# Changes to an antibody Fv modelled against a MoaD/ThiS family protein

The target is a MoaD/ThiS family protein, or possibly one domain of it, from unclassified Candidatus Bathyarchaeota. The site combines hydrophobic strand residues with neighbouring loops rich in charged side chains.

Target: MTLEMKTVEIRVKLLGFLARLHGSGEAALRFDESPRLRDLLEKLARRKRRFRKAIFDEDGGLRWNLLILVNRRDISVLEGLDTRLRDGDEVVLAPVSHIG

Starting Fv: VH: QVQLVQSGAEVKKPGASVKVSCKASGYTNGNYIMHWVRQAPGQGLEWMGETLFILGAQTYNEKFKGKATMTRDTSTSTAYMELSSLRSEDTAVYYCTITFLKQGASLYWGQGTLVTVSS VL: DIVMTQTPLSLSVTPGQPASISCRSSQSLVDSNGNTYLEWYLQKPGQSPKLLIYKVSNRLSGVPDRFSGSGSGTDFTLKISRVEAEDVGVYYCFQHTRLPLTFGQGTKLEIK

Numbering runs sequentially along each chain, without an antibody scheme. All structures and effects on binding are computed predictions, not measurements. Each variant is made from and compared with the baseline, the best design so far, which is initially the starting Fv.

## 1. Heavy-chain E50→Q / light-chain S32→A/N33→T

Heavy-chain E50 forms a salt bridge with target R72. In the light chain, S32 rests against target R86 and N33 hydrogen-bonds to the target R84 backbone. The variant is a much poorer predicted binder and has no reliable pose. Neutralising E50 may contribute, but the changes cannot be separated.

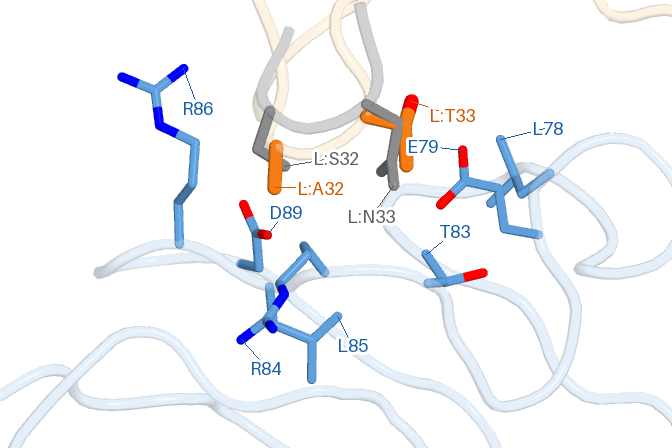
Light-chain S32→A/N33→T near target R84 and R86, with old side chains gray, new ones orange and target residues blue. These views use one predicted model apiece and draw its polar contacts as dashes; the discussion ignores those that don't recur across predictions.

## 2. Heavy-chain T28→Y / light-chain H96→Q/R98→Y

Heavy-chain T28 has no steady contact. Light-chain H96 hydrogen-bonds to target R73, and light-chain R98 lies near the like-charged target R86. The combination is predicted to be harmful, and its placement is uncertain. Disturbing the H96 bonds may outweigh any relief of repulsion.

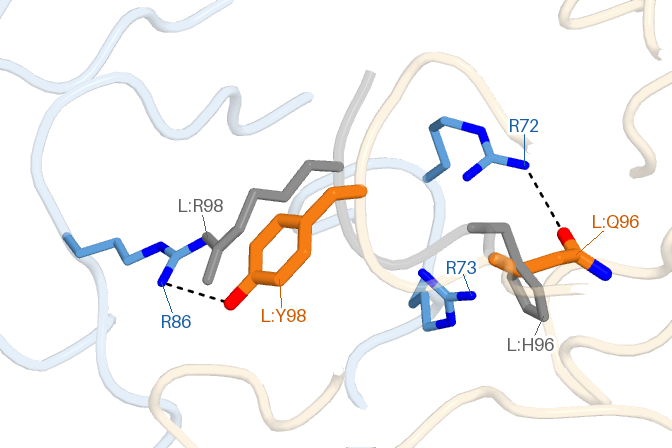
Light-chain H96→Q/R98→Y with target R72, R73 and R86.

## 3. Heavy-chain L101→H / light-chain R98→K/L101→Y

Heavy-chain L101 packs against target L67 and L69, and its backbone bonds to that of target D74. Light-chain R98 neighbours target R86, while light-chain L101 grazes target R72. By the score, this variant is far inferior. No dependable pose emerges; a polar histidine may suit the target leucines poorly.

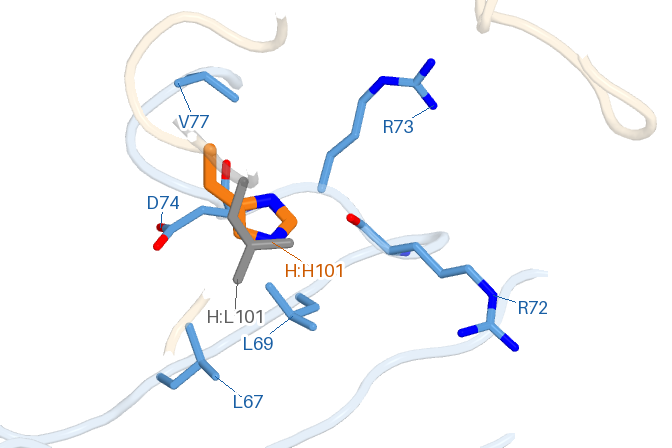
Heavy-chain L101→H with target L67, L69 and D74.

## 4. Light-chain Y37→N/L99→F

Y37 lies against target R73 and L99 against target R72. The result is a poorer predicted binder without a well-defined pose. Shrinking one side chain and enlarging the other may spoil the fit around these arginines.

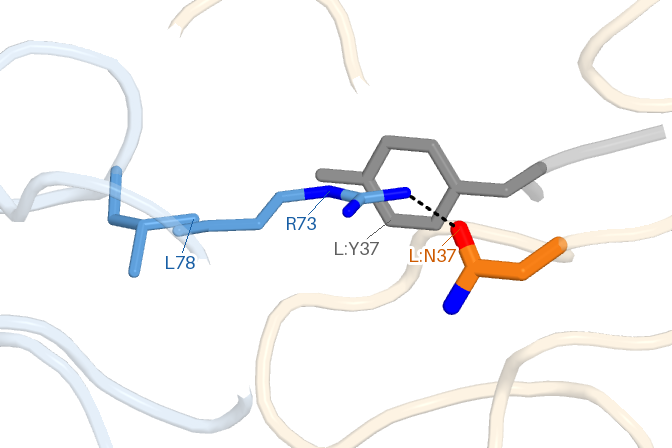
Light-chain Y37→N with target R73 and L78.

## 5. Heavy-chain K102→Y / light-chain N33→E/H96→Q

Heavy-chain K102 pairs with target D74, while light-chain N33 and H96 hydrogen-bond to target R84 and R73, respectively. These changes are predicted to be very harmful. The pose is unresolved, plausibly because three polar contacts are disturbed at once.

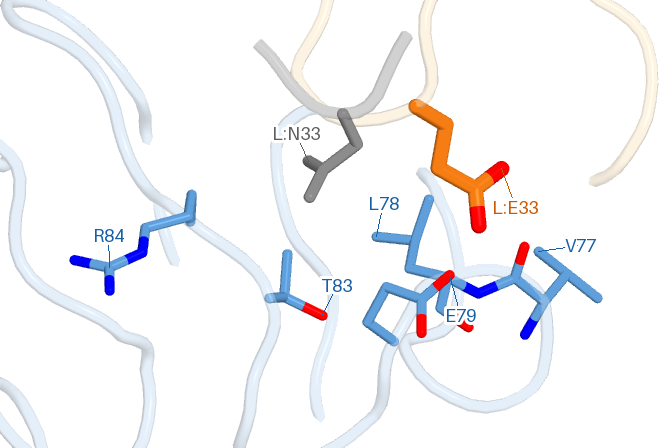
Light-chain N33→E with target L78, E79 and R84.

## 6. Light-chain N33→E/L101→P

N33 bonds to the target R84 backbone, and L101 only brushes target R72. The variant is far inferior by the score and cannot be placed reliably. Glutamate lacks the amide donor of asparagine, and proline could distort CDR-L3; either might be responsible.

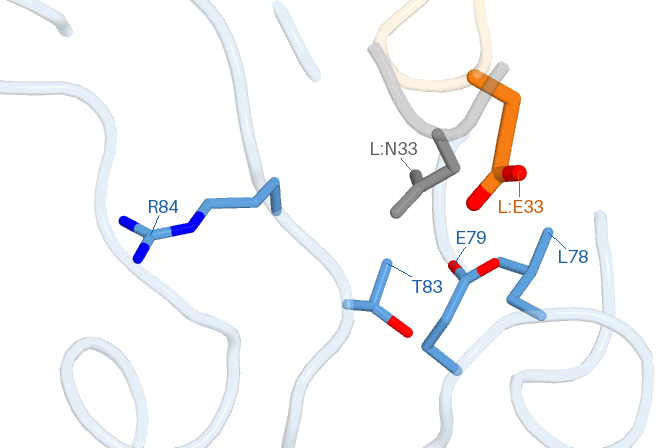
Light-chain N33→E with target T83 and R84.

## 7. Heavy-chain G30→M / light-chain Y37→E/R98→Y

Heavy-chain G30 makes no lasting contact. Light-chain Y37 packs against target R73, and light-chain R98 sits near target R86. The set is predicted to be harmless but no more, so the baseline stays.

The pose shifts. Light-chain E37 forms a salt bridge with target R73, and heavy-chain Q58 and T59 bond to target K13. Lost contacts include the heavy-chain E50 salt bridge and the light-chain N33 bond, so gains and losses may cancel.

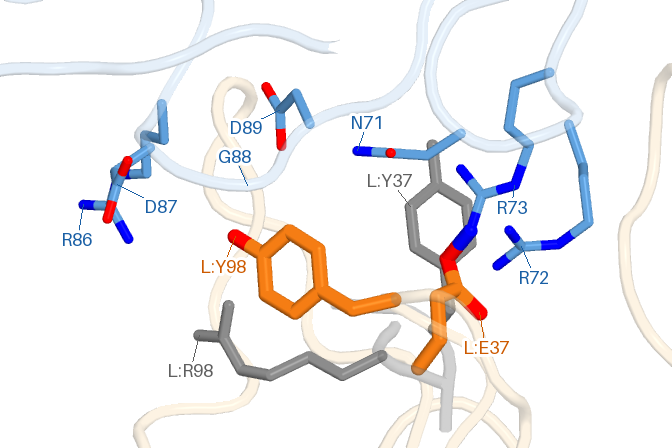
Light-chain R98→Y/Y37→E with target R72, R73 and R86.

## 8. Heavy-chain N31→Y/I33→Y/M34→L

In CDR-H1, N31 and M34 have no steady contacts, and I33 just reaches target R72. This variant is a much better predicted binder and becomes the baseline.

Y31 packs against target L67 and V96, Y33 lies against target R72 and bonds to its backbone, and L34 makes no steady contact. Heavy-chain L55 moves from target L15 to L67, and light-chain S32 gains a bond to target D89. The tyrosines probably help by filling unused space, although neither is tested alone.

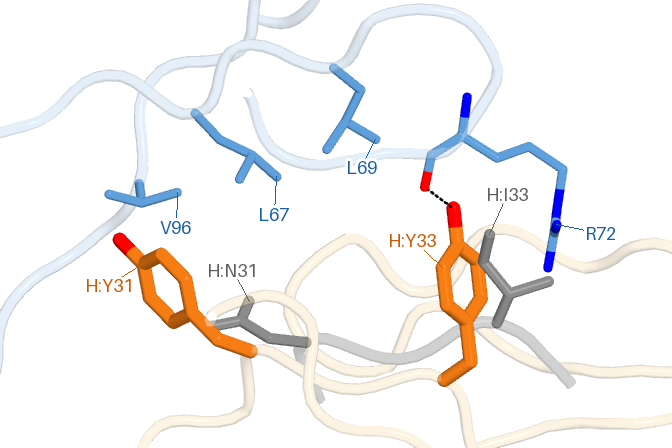
Heavy-chain N31→Y/I33→Y with target L67, R72 and V96.

## 9. Heavy-chain L55→Y/K102→R / light-chain Y37→Q

Heavy-chain L55 contacts target L67 and A94, heavy-chain K102 contacts target D74, and light-chain Y37 contacts target R73. The outcome is inferior by the score.

In a different pose, heavy-chain Y55 meets target L69 and R72, heavy-chain R102 meets target V77, and light-chain Q37 has no steady partner. The rearrangement obscures individual effects.

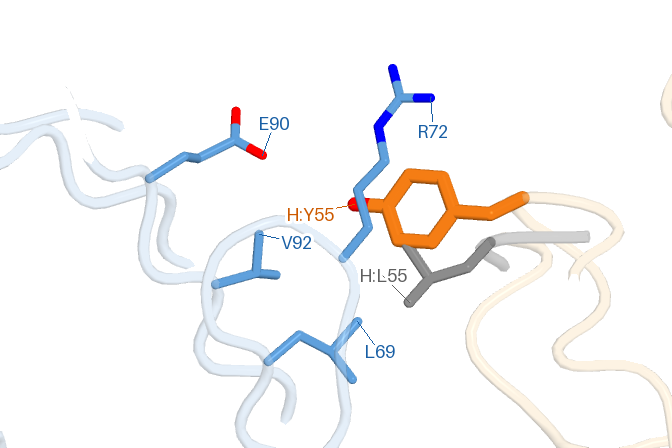
Heavy-chain L55→Y with target L69 and R72, the old binder laid onto the new pose.

## 10. Heavy-chain E50→D / light-chain Y37→R

Heavy-chain E50 pairs with target R72, and light-chain Y37 rests on target R73. The pair of changes is predicted to be harmful.

D50 keeps the salt bridge. R37 bonds to the target N71 backbone but puts positive charge beside target R73. Heavy-chain Y33 and light-chain N33 and H96 each lose a hydrogen bond, perhaps because repulsion or the shorter acid displaces the loops.

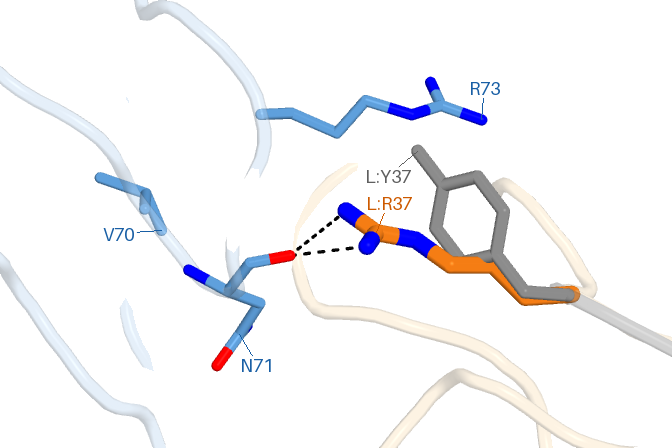
Light-chain Y37→R with target N71 and R73, the old binder laid onto the new pose.

## 11. Heavy-chain Y31→F / light-chain S32→T

Heavy-chain Y31 covers target L67 and V96. Light-chain S32 bonds to target N71 and D89 and touches target R86. Predicted binding is essentially unchanged, and the baseline stays.

F31 keeps both contacts and adds target I99, suggesting that the ring matters more than the hydroxyl. T32 retains only the R86 contact.

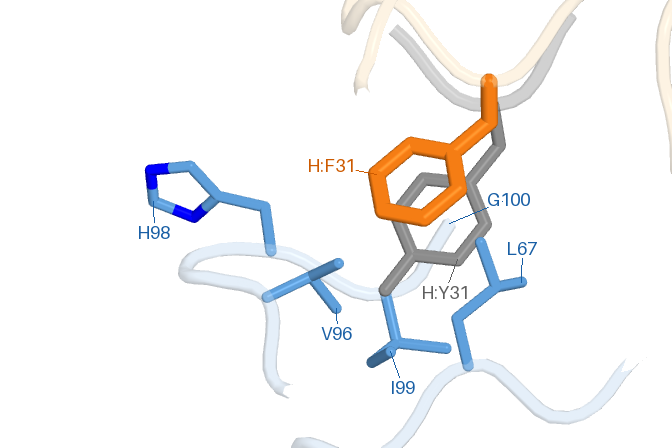
Heavy-chain Y31→F with target L67, V96 and I99.

## 12. Light-chain N33→Q/N35→Y/L60→A

N33 bonds to the target R84 backbone, N35 grazes target L78, and L60 has no steady contact. The changes are predicted to be helpful and are carried forward.

Q33 preserves the backbone bond, and both Q33 and Y35 pack against target L78, while A60 stays out of contact. Covering this leucine while keeping an amide donor is a likely explanation.

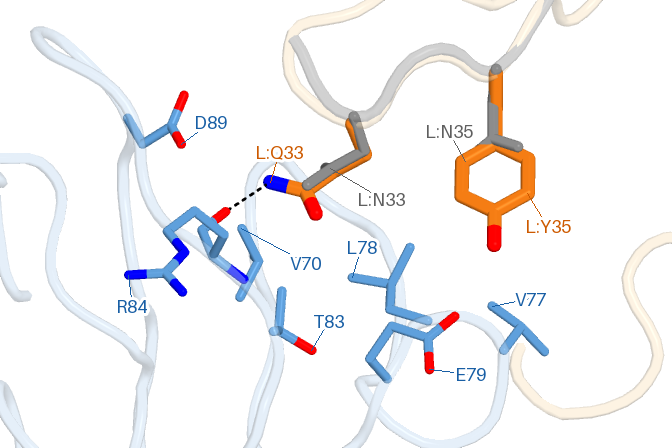
Light-chain N33→Q/N35→Y with target L78 and R84.

## 13. Heavy-chain L52→R / light-chain Y37→I

Heavy-chain L52 lightly touches target L67 and L69, and light-chain Y37 packs against target R73. A much poorer predicted binder results, with no trustworthy pose. A charge facing two leucines may be costly, as may losing the ring beside R73.

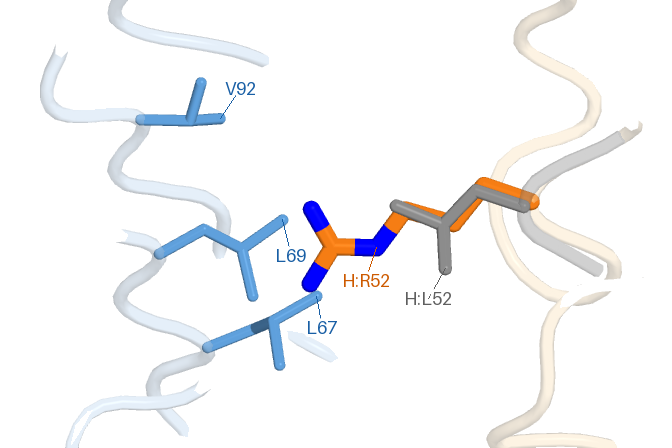
Heavy-chain L52→R with target L67 and L69, the variant laid onto the earlier design's pose.

## 14. Heavy-chain Y33→W/H35→E/L55→W

Y33 bonds to and packs against target R72, which H35 only skims. L55 contacts target L67 and A94. The variant is inferior by the score.

W33 keeps both interactions, E35 adds a salt bridge to target R72, and W55 reaches target L15, G16, A94 and P95. However, W55 and heavy-chain Y31 no longer cover target L67, and heavy-chain K102 loses its salt bridge to target D74. These losses may outweigh the additions.

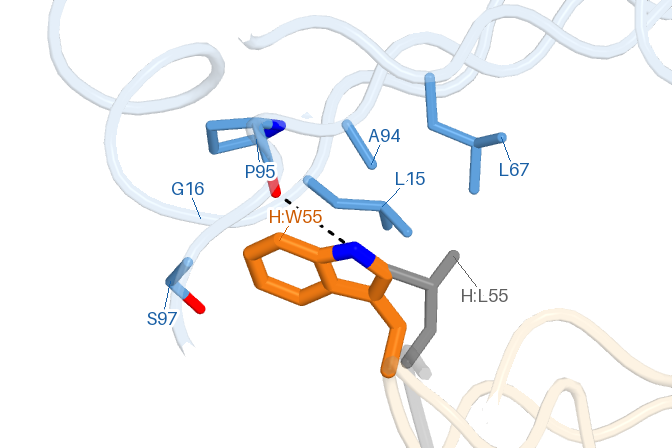
Heavy-chain L55→W with target L15, L67, A94 and P95.

## 15. Heavy-chain L55→I/A57→L

L55 sits against target L67 and A94, while A57 has no steady partner. This variant is superior by the score and becomes the baseline.

I55 keeps the same partners, L57 brushes target L15, and heavy-chain Y31 loses target V96. A closer hydrophobic fit is possible, but the contacts do not clearly explain the gain.

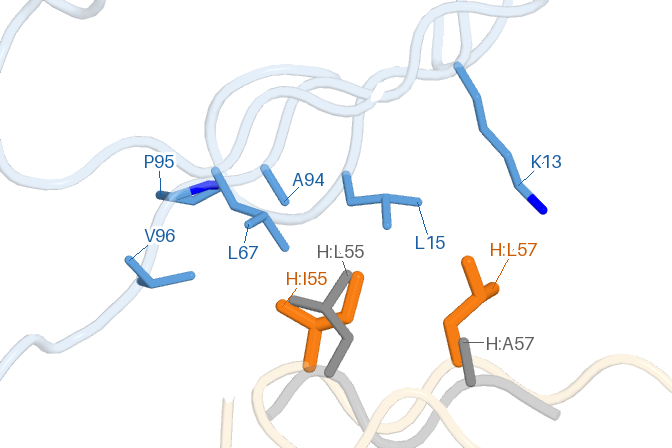
Heavy-chain L55→I/A57→L with target L15, L67 and A94.

## 16. Heavy-chain Y33→R/E50→D/L101→F

Y33 and E50 both engage target R72, and L101 lightly touches it along with target L67, L69, D74 and V77. The combination is predicted to be harmful.

D50 keeps the salt bridge, and F101 packs against target L67 and D74. R33 loses the backbone bond and brings like charge beside target R72, a plausible cause.

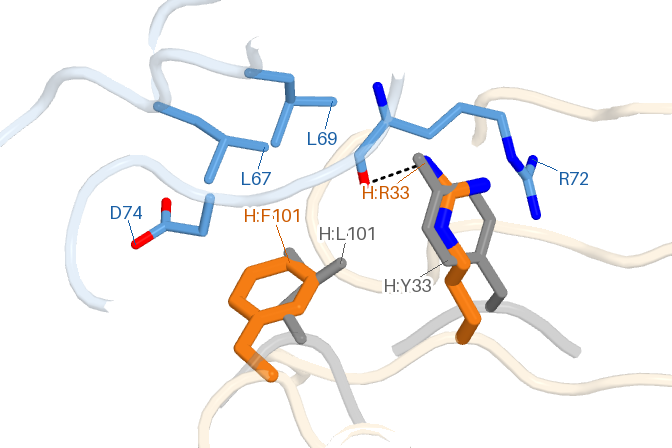
Heavy-chain L101→F/Y33→R with target L67, R72 and D74.

## 17. Heavy-chain L57→I/L101→S / light-chain S32→T

Heavy-chain L57 grazes target L15, heavy-chain L101 borders target L67 and L69, and light-chain S32 bonds to target N71 and D89. The variant is a far poorer predicted binder with an uncertain pose. Because variant 11 tolerates T32, suspicion falls on the heavy-chain changes, especially the small, polar S101.

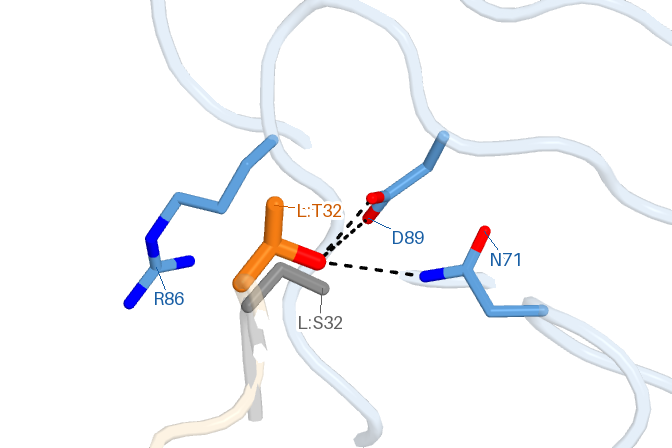
Light-chain S32→T with target N71, R86 and D89.

## 18. Heavy-chain I54→L/L57→F / light-chain L99→V

Heavy-chain I54 contacts target V96, heavy-chain L57 brushes target L15, and light-chain L99 packs against target R72. By the score, the result is far inferior.

All three replacements keep their partners, with F57 packing more fully. Heavy-chain Y33 loses its bond to the target R72 backbone, but the contacts hardly explain so large a decline.

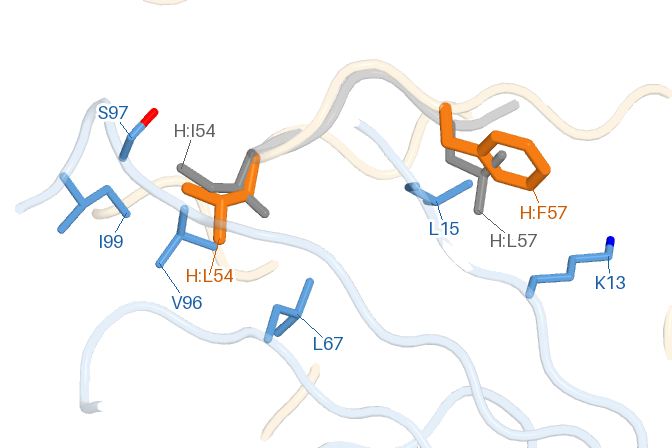
Heavy-chain I54→L/L57→F with target L15 and V96.

## The final design and what the predictions favor

The best design is variant 15, which includes the changes from variants 8 and 12. It is a much better predicted binder than the starting Fv, with a confidently modelled interface.

Final Fv: VH: QVQLVQSGAEVKKPGASVKVSCKASGYTNGYYYLHWVRQAPGQGLEWMGETLFIIGLQTYNEKFKGKATMTRDTSTSTAYMELSSLRSEDTAVYYCTITFLKQGASLYWGQGTLVTVSS VL: DIVMTQTPLSLSVTPGQPASISCRSSQSLVDSQGYTYLEWYLQKPGQSPKLLIYKVSNRASGVPDRFSGSGSGTDFTLKISRVEAEDVGVYYCFQHTRLPLTFGQGTKLEIK

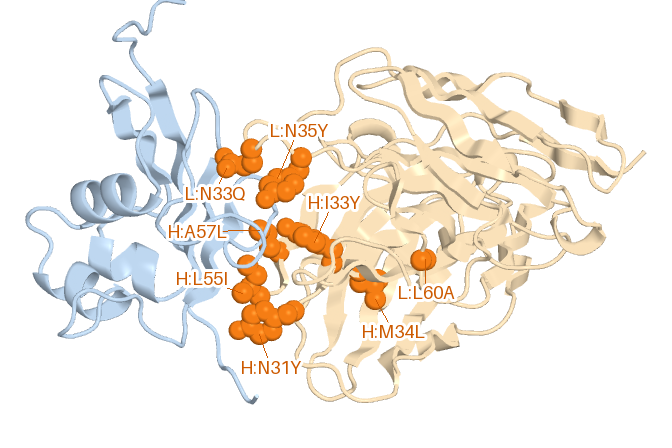
The final complex, with the target pale blue, the binder pale orange and side chains that differ from the start as orange spheres.

Since changes come in groups, preferences at single positions are inferences. Around target R72, the predictions favor an aromatic hydrogen-bond donor at heavy-chain 33, glutamate at heavy-chain 50 and leucine at light-chain 99. Target R73 is held by light-chain Y37 and H96.

The hydrophobic patch of target L67, A94 and V96 suits an aromatic ring at heavy-chain 31 and isoleucines at heavy-chain 54 and 55. Near target L78 and R84, the predictions favor a neutral amide at light-chain 33 and tyrosine at light-chain 35.

They disfavor positive charge beside target R72 and R73, polar replacements for heavy-chain L52 and L101, and large rings at heavy-chain 55. Extra contacts appear to offer little when they displace those already in place.